Engineer: The target's chain ends in a phenylalanine, an aromatic ring at the tip of a strand. It is a DUF6957 family protein from Pseudoalteromonas, possibly just one domain.

The target sequence: MKHNPFVASHFLLNGESVGLGCKDNSWHKLMRFCGELDPNLPVNVVKDWLWVNVKFDAVGQKFGPSYLIWSNNVIWSHDELPNVRSKLFVKCHKRCVFEAEDGFYILVGDGRLQDMRLIF

The starting 77-residue minibinder: LPFYFRIRPGMSREALEATLDIVDTVLSSGEGVARYPGLSDEIQRALARAVAARGDEDLTERLRRIVEKYERRLARQ

Structure prediction before any mutation:
């Protein structure tokens, strides 16, 4: 997976995540919780995460919001990947378990919220 | 503060790569197809112009694959 410094730099310009994320010592319990919700969905545990709010704007039509998790700091993943980019948001549990269409993303510690608007 | 990407010829390669990553992610999602039906001709044309301005075969191929993936998902709707 290719690291894009422009994207990383731009996402660090936004504010902190208020009230999201779990403590370092909680994520093992949260992995069990994810297994109870849906044992067939893979689980990822990430730090320094970005909760990205994407909006598309094309010729007066606006689409969004769509939420994603991006992280380059993977504590644990089903595929042992060094980086993750989630598919689209389904639900957030306990303010720290981001359920996406492709799996669970347990958000450890502080992260950032990033609004992002693509204008075509 | 919101961050804005204007998709046009001459945008940086890094910004274009990020845009392609995001569009690919959204279109890989079942909800993405439902929320962005028809990846409008305007969005496709804007991406095509920006990619063509780079003259980069890798980015051109990446865009082609994104569009094909999207069209396959539409066909399954």
């Amino acid at each position: 997976m290719k690291h894009n410094p422009f994207v990383a730099s731009h996402f660090l310009l936004n504010g902190e995540s208020v009230g999201l994320g779990c403590k370092d010592n909680s994520w093992h319990k949260l992995m069990r919780f994810c297994g109870e919700l849906d044992p067939n969905l893979p689980v990822n545990v990430v730090k320094d995460w970005l909760w990205v709010n994407v909006k598309f704007d094309a010729v007066g039509q606006k689409f969004g919001p769509s939420y994603l998790i991006w992280s380059n700091n993977v504590i644990w993943s089903h595929d042992e990947l060094p980086n993750v980019r989630s598919k689209l948001f389904v639900k957030c549990h306990k303010r720290c378990v981001f359920e996406a269409e492709d799996g669970f993303y347990i958000l450890v510690g502080d992260g950032r919220l990033q609004d992002m608007r693509l204008i075509f | 503060l919101p961050f804005y990407f204007r998709i046009r010829p001459g945008m940086s390669r890094e910004a274009l790569e990020a845009t392609l990553d995001i569009v690919d992610t959204v279109l890989s999602s079942g909800e993405g197809v439902a929320r962005y039906p028809g990846l409008s001709d305007e969005i496709q044309r804007a991406l095509a112009r920006a990619v063509a301005a780079r003259g980069d075969e890798d980015l051109t191929e990446r865009l082609r694959r994104i569009v094909e993936k999207y069209e396959r998902r539409l066909a399954r709707q």

How do they meet?

Analyst: Binder residues 3 to 7 run alongside the target's last strand, hydrogen bonding to the backbone of D115, R117 and I119. The binder's first helix lies against the target's V54, F56, W70, M116 and L118, and its second reaches that final residue, F120. Every structure and outcome here is computed, with no experiment to confirm it.

Engineer: Edits are always to the binder, and the baseline is the best design so far. First, V23→A + R35→G + E42→M. V23 in the first helix grazes target F56 and F120, loop residue R35 hydrogen bonds to the backbone of P65, and E42 in the second helix rests on V59. Is predicted binding preserved, improved or reduced?

Analyst: Reduced. A23 and G35 make no lasting contact, and M42 shifts to target A58. Binder I22 also loses F56, and L47 loses F120. Thinner packing may explain it, but no single edit can be blamed.

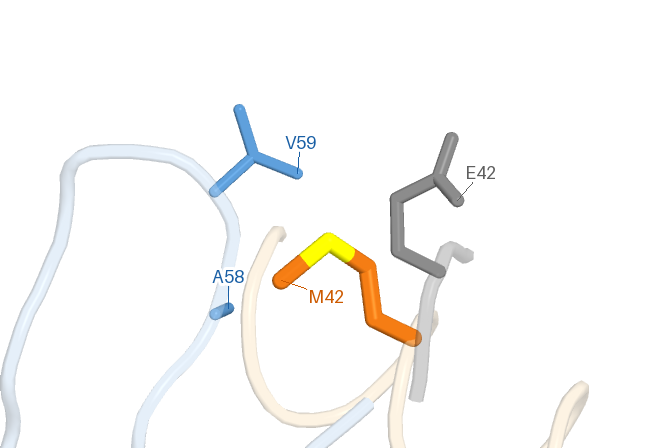
E42→M near target A58 and V59, with the old side chain gray, the new one orange and target residues blue. Dashes in these pictures mark polar contacts in a single prediction; the text goes by what most predictions agree on, which may be fewer bonds.

Engineer: Judge I7→M. Just past the binder's strand, I7 hydrogen bonds to target I119 through the backbone and packs against I119 and F120. Does predicted binding drop?

Analyst: Yes, it drops. M7 keeps the backbone bond and F120 but no longer packs against I119. Isoleucine's branch near the backbone probably provides that fit.

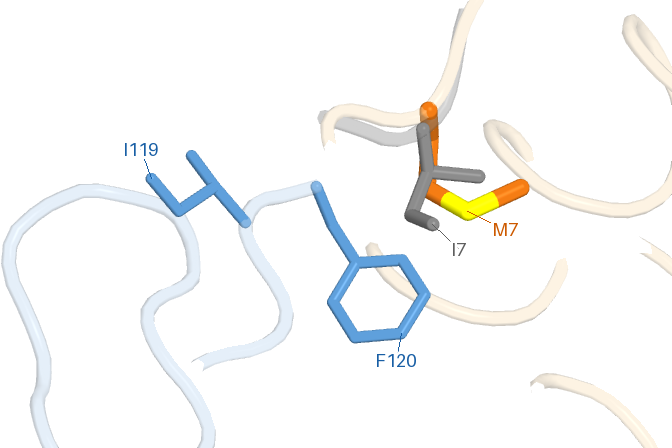
I7→M beside target I119 and F120.

Engineer: Take I7→L + S12→K + R35→M. I7 sits against target I119 and F120, loop residue S12 has no stable contact, and R35 bonds to P65. Is that a predicted gain or loss?

Analyst: Seemingly a loss. The binder cannot be placed reliably, so there are no contacts to explain it.

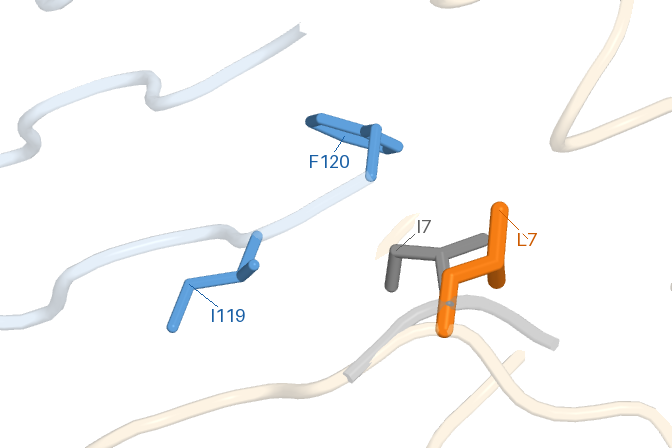
I7→L with target I119 and F120.

Engineer: I43, in the second helix, touches target F56 and F120. How does I43→F affect the modelled bound state?

Analyst: It is destabilised. F43 keeps only F56. Binder E42 picks up F120, but L47 loses it, I22 loses F56, and G30 loses its backbone bond to target E101. The ring seems too bulky to fit without disturbing its neighbours.

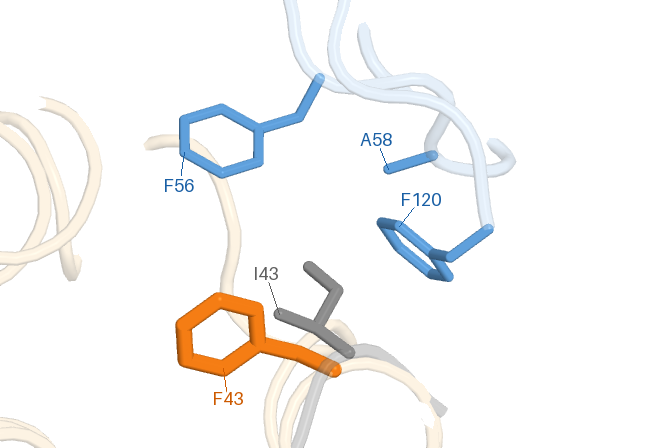
I43→F among target F56, A58 and F120.

Engineer: In L1→P + I7→L, the old L1 makes a backbone hydrogen bond to target N14, and I7 meets I119 and F120. Is the prediction beneficial, detrimental or neutral?

Analyst: Strongly detrimental. No dependable placement emerges, leaving the cause open. Both designs with L7 have had that problem, though each carries other edits.

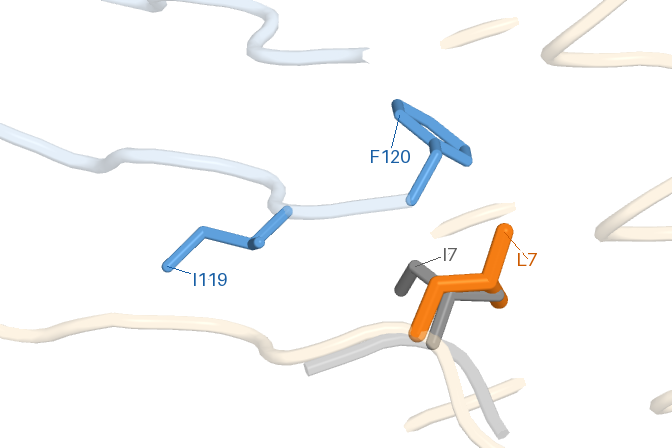
I7→L, overlaid on the earlier design's pose, with target I119 and F120.

Engineer: F3→L + Y4→E alters the strand. F3 leans on target H10 and pairs with the backbone of D115 and R117, while Y4 lies across R117 and I119. Is computed binding preserved, improved or reduced?

Analyst: Improved, and this becomes the baseline. Both positions keep their contacts and E4 adds a salt bridge to R117, although binder I22 loses F56. An acid suits a neighbouring arginine, but the smaller side chain at position 3 could matter as well.

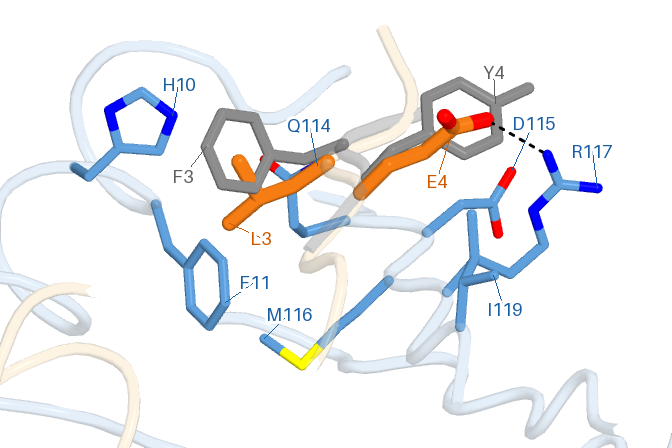
F3→L + Y4→E along target H10, D115, R117 and I119.

Engineer: G38, in the second helix, has no regular contact with the target. Does G38→Y make predicted binding drop?

Analyst: No, it holds about steady, and the baseline stays. Y38 finds no lasting partner either, so the ring apparently adds little.

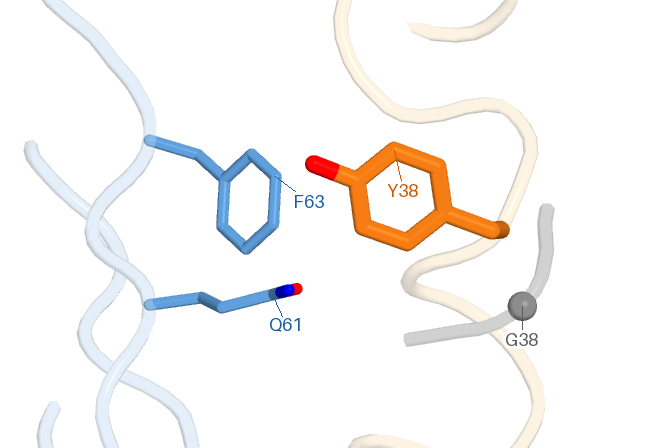
G38→Y near target Q61 and F63.

Engineer: T25, in the first helix, only brushes target L68, S86 and K87. Is T25→V a predicted gain or loss?

Analyst: Seemingly a wash, so it is not adopted. V25 settles against K87 and L88. Swapping a hydroxyl for a methyl barely changes the shape, which may be why it matters so little.

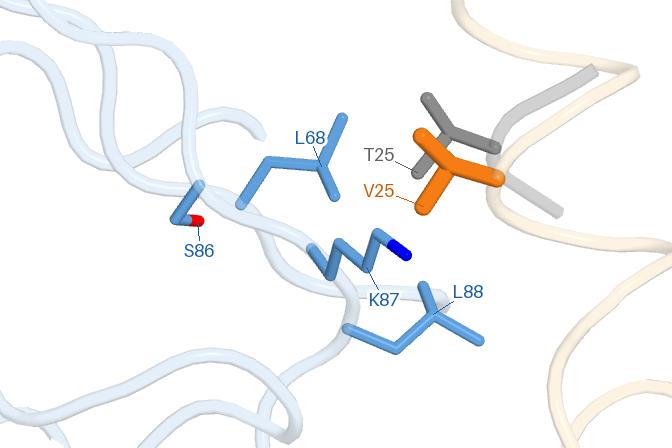
T25→V beside target L68, S86, K87 and L88.

Engineer: What does E4→A + L47→F do to the modelled bound state? E4 bridges to target R117 and touches I119, and L47 in the second helix meets F120.

Analyst: It is essentially unaltered, and neither edit is kept. A4 only skims R117 and I119, while F47 stays on F120. Binder T19 gains L118, and I7 loses its packing on I119. The salt bridge looks dispensable here, unless F47 compensates.

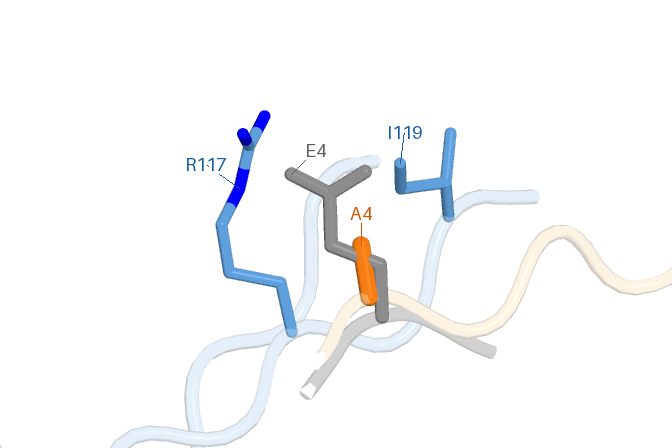
E4→A beside target R117 and I119.

Engineer: L39, in the second helix, has no consistent target contact. Label the prediction for L39→F: beneficial, detrimental or neutral?

Analyst: Neutral, so the baseline stands. Binder I22 regains F56, but F39 itself does not engage the target, which probably limits its effect.

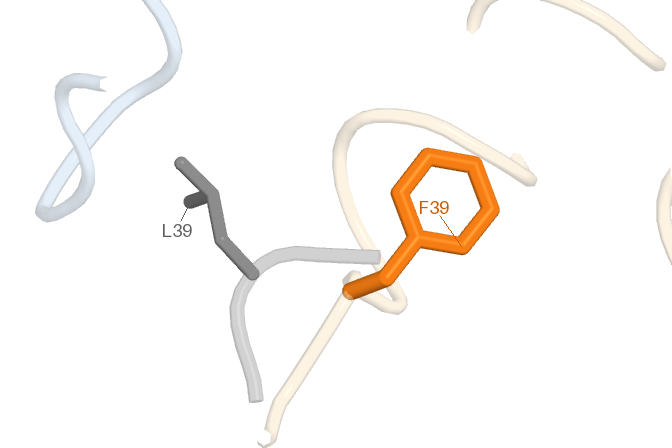
L39→F, with the old binder overlaid on the new pose and no target residue near enough to draw.

Engineer: Next is L3→I + T25→V + E31→R. L3 touches target H10 and pairs with D115 and R117, T25 brushes L68, S86 and K87, and loop residue E31 has no settled contact. Is predicted binding preserved, improved or reduced?

Analyst: Improved, and all three enter the baseline. I3 adds Q114, V25 packs against K87 and L88, and binder F5 gains M116. R31 forms a salt bridge with target E101, hydrogen bonds to the backbone of F89 and touches V90. Replacing an acid with a base near E101 is a plausible contributor, and V25 did little alone, but the credit cannot be assigned.

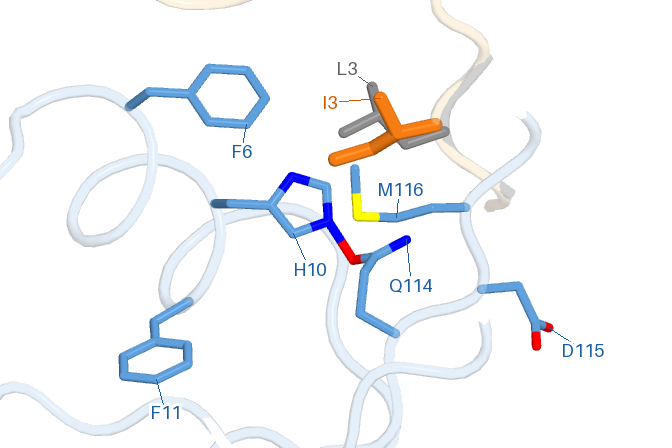
L3→I near target H10, F11, Q114 and D115.

Engineer: Judge E4→D + R6→M + S29→Q. E4 contacts target R117 and I119, strand residue R6 lies on I119, and loop residue S29 touches L88 and hydrogen bonds to E101. Does computed binding drop?

Analyst: Yes, steeply. D4 keeps the salt bridge and M6 keeps I119, but Q29 loses both partners. Binder V33 gains F63, while P2, F5 and E42 lose D115, M116 and V59 respectively. Glutamine may be too long to take serine's place, though the other edits could contribute.

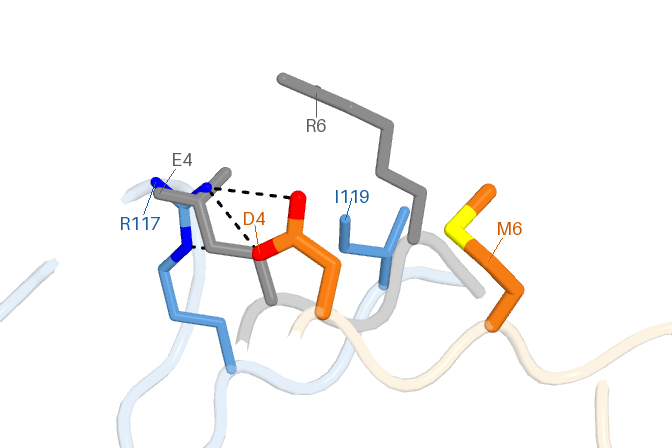
E4→D + R6→M beside target R117 and I119.

Engineer: L39→V + I43→A + L47→F reworks the second helix. In this baseline L39 touches target F63, while I43 and L47 meet F120. A predicted gain or loss?

Analyst: Seemingly a loss. V39 moves to F56 and F120, and A43 and F47 remain on F120. Binder T19 gains L118, but F5 loses it, I22 loses M116 and E42 loses V59. Shrinking two side chains may let the helices shift out of place.

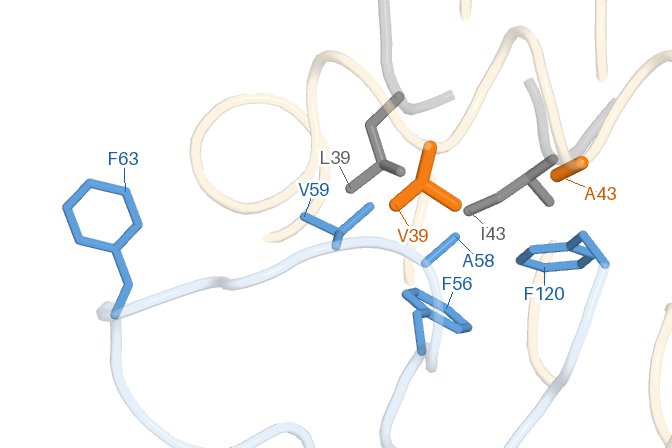
L39→V + I43→A among target F56, F63 and F120.

Engineer: I3 packs against target H10 and Q114 and pairs with D115 and R117, while S29 contacts L88 and E101. How does I3→S + S29→V affect the modelled bound state?

Analyst: It is greatly destabilised. S3 retains only the backbone bond to R117, and V29 touches L88 and E101 without the hydrogen bond. Binder L1 moves onto W70 and M116, and P2 loses D115. Losing either the hydrophobic side chain at 3 or the hydroxyl at 29 could be responsible.

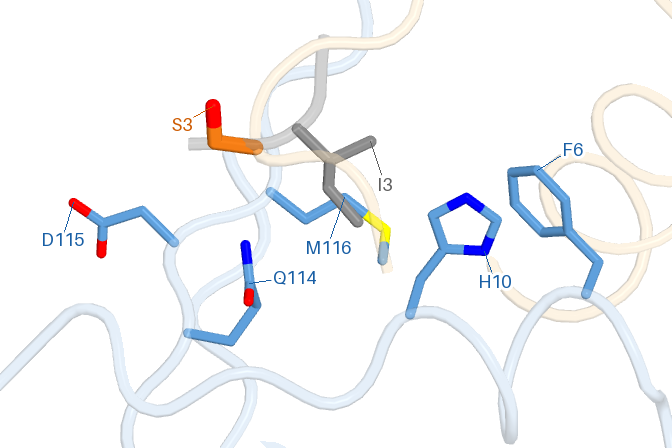
I3→S near target H10, Q114 and D115.

Engineer: For I7→L + E42→F, I7 packs against target I119 and F120, and E42 against V59. Is the prediction beneficial, detrimental or neutral?

Analyst: Strongly detrimental. F42 spreads over A58, V59 and F120. L7 keeps its backbone bond and F120 but, like methionine, loses the packing on I119. That suggests isoleucine's shape matters, although F42 may share the blame.

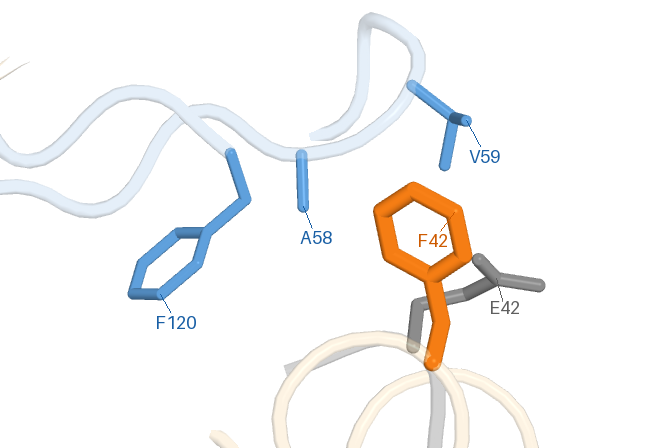
E42→F beside target A58, V59 and F120.

Engineer: Consider I3→L + V25→T + L39→P. I3 touches target H10 and Q114, V25 touches K87 and L88, and L39 touches F63. Is predicted binding preserved, improved or reduced?

Analyst: Preserved, with no change of baseline. L3 keeps the strand pairing and meets F6, F11 and Q114, while T25 and P39 keep their predecessors' partners. Binder A18, V23 and V33 pick up F6, F120 and F63 respectively. Undoing two of the edits that came with R31 costs little here, which hints that R31 matters, though P39 clouds the comparison.

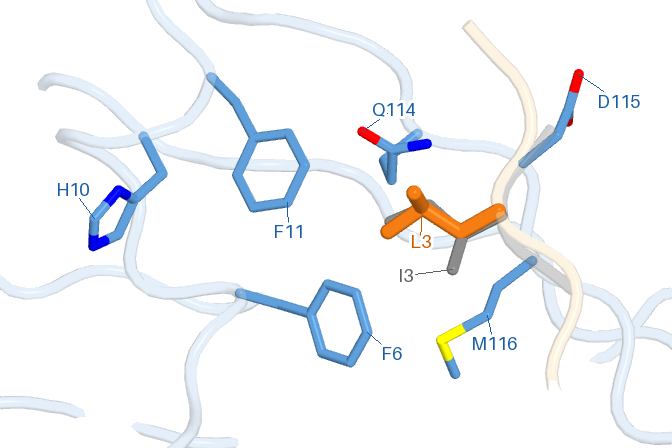
I3→L near target F6, H10, F11 and Q114.

Engineer: V25 rests on target K87 and L88. Does predicted binding drop with V25→M?

Analyst: Yes, it drops. M25 leaves both for W70 and R85, although binder R31 gains a backbone bond to E101. This spot seems to suit a short, branched side chain such as valine or threonine.

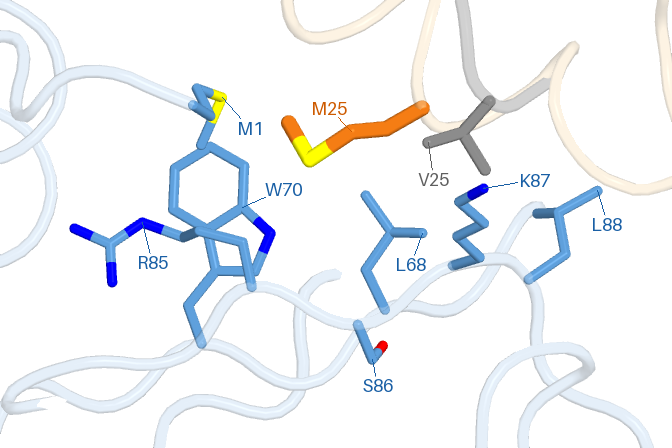
V25→M among target W70, R85, K87 and L88.

Engineer: A18, in the first helix, only just reaches target W70. Is A18→L a predicted gain or loss?

Analyst: Seemingly a gain, and it joins the baseline. L18 packs against both F11 and W70. As the only edit it earns the credit, probably by filling hydrophobic space that alanine leaves empty.

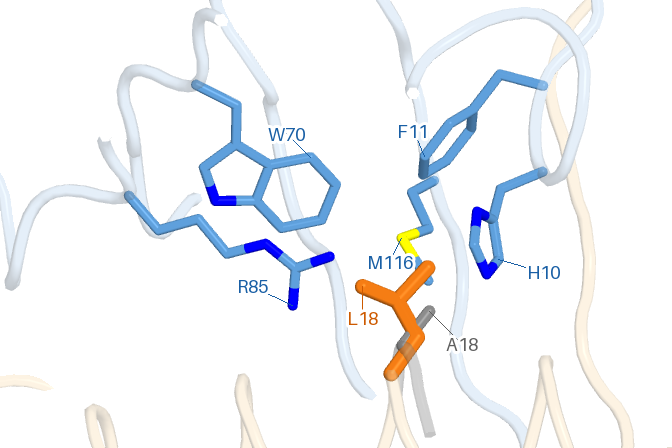
A18→L near target F11 and W70.

Engineer: In I3→L + Y36→I + I43→M, I3 now touches target F11 and Q114, loop residue Y36 lies on F63, and I43 meets F120. What happens to the modelled bound state?

Analyst: It is greatly destabilised. L3 keeps the strand pairing and touches H10 and Q114. I36 moves to F56 and F120, M43 has no lasting contact, and binder L39 loses F63. Leucine has been tolerated at position 3, so disrupted packing around F63 and F120 is the likelier cause.

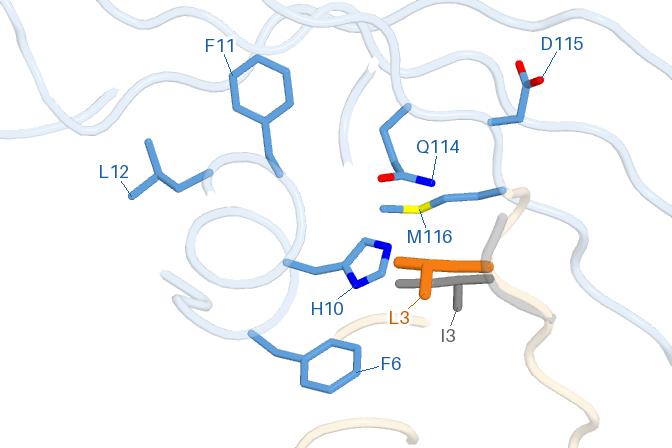
I3→L near target H10, F11 and Q114.

Engineer: Which design comes out best overall?

Analyst: The baseline carrying F3→I + Y4→E + A18→L + T25→V + E31→R. Its predicted binding is far better than the start's, and its interface is modelled with confidence.

Its sequence: LPIEFRIRPGMSREALELTLDIVDVVLSSGRGVARYPGLSDEIQRALARAVAARGDEDLTERLRRIVEKYERRLARQ

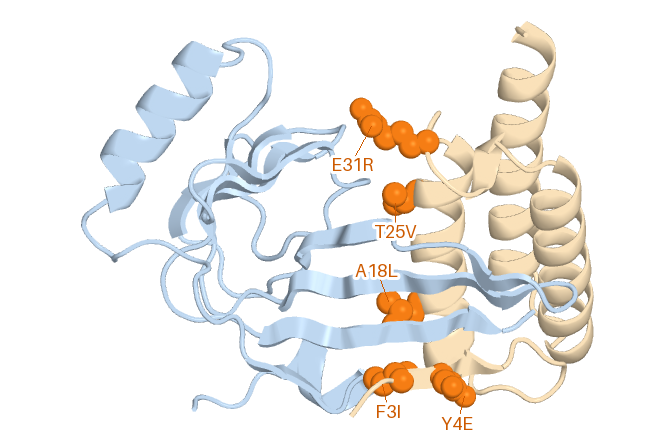
The final complex, with the target pale blue, the binder pale orange and side chains that differ from the start as orange spheres.

Engineer: What does this target want from a binder?

Analyst: The predictions favor a strand paired with target D115, R117 and I119, with isoleucine or leucine at binder position 3, F5 against M116 and L118, and isoleucine at 7. Glutamate at 4 complements R117 but appears optional.

On the first helix they favor leucine at 18 against F11 and W70, I22 in the central hydrophobic patch, and a short, branched residue at 25 by K87 and L88. Target E101 is best met by serine at 29 and probably arginine at 31. Binder Y36 covers F63, while I43, A46 and L47 gather around F120. Positions 38 and 39 look tolerant.

They argue against methionine at 7 or 25 and phenylalanine at 43, each unfavorable alone. On evidence from combined edits only, they also discourage leucine at 7, serine at 3, and replacing S29, R35, Y36 or E42. Extra bulk is predicted to help where it fills a gap, as at 18, and tends to hurt where it displaces a side chain that already fits.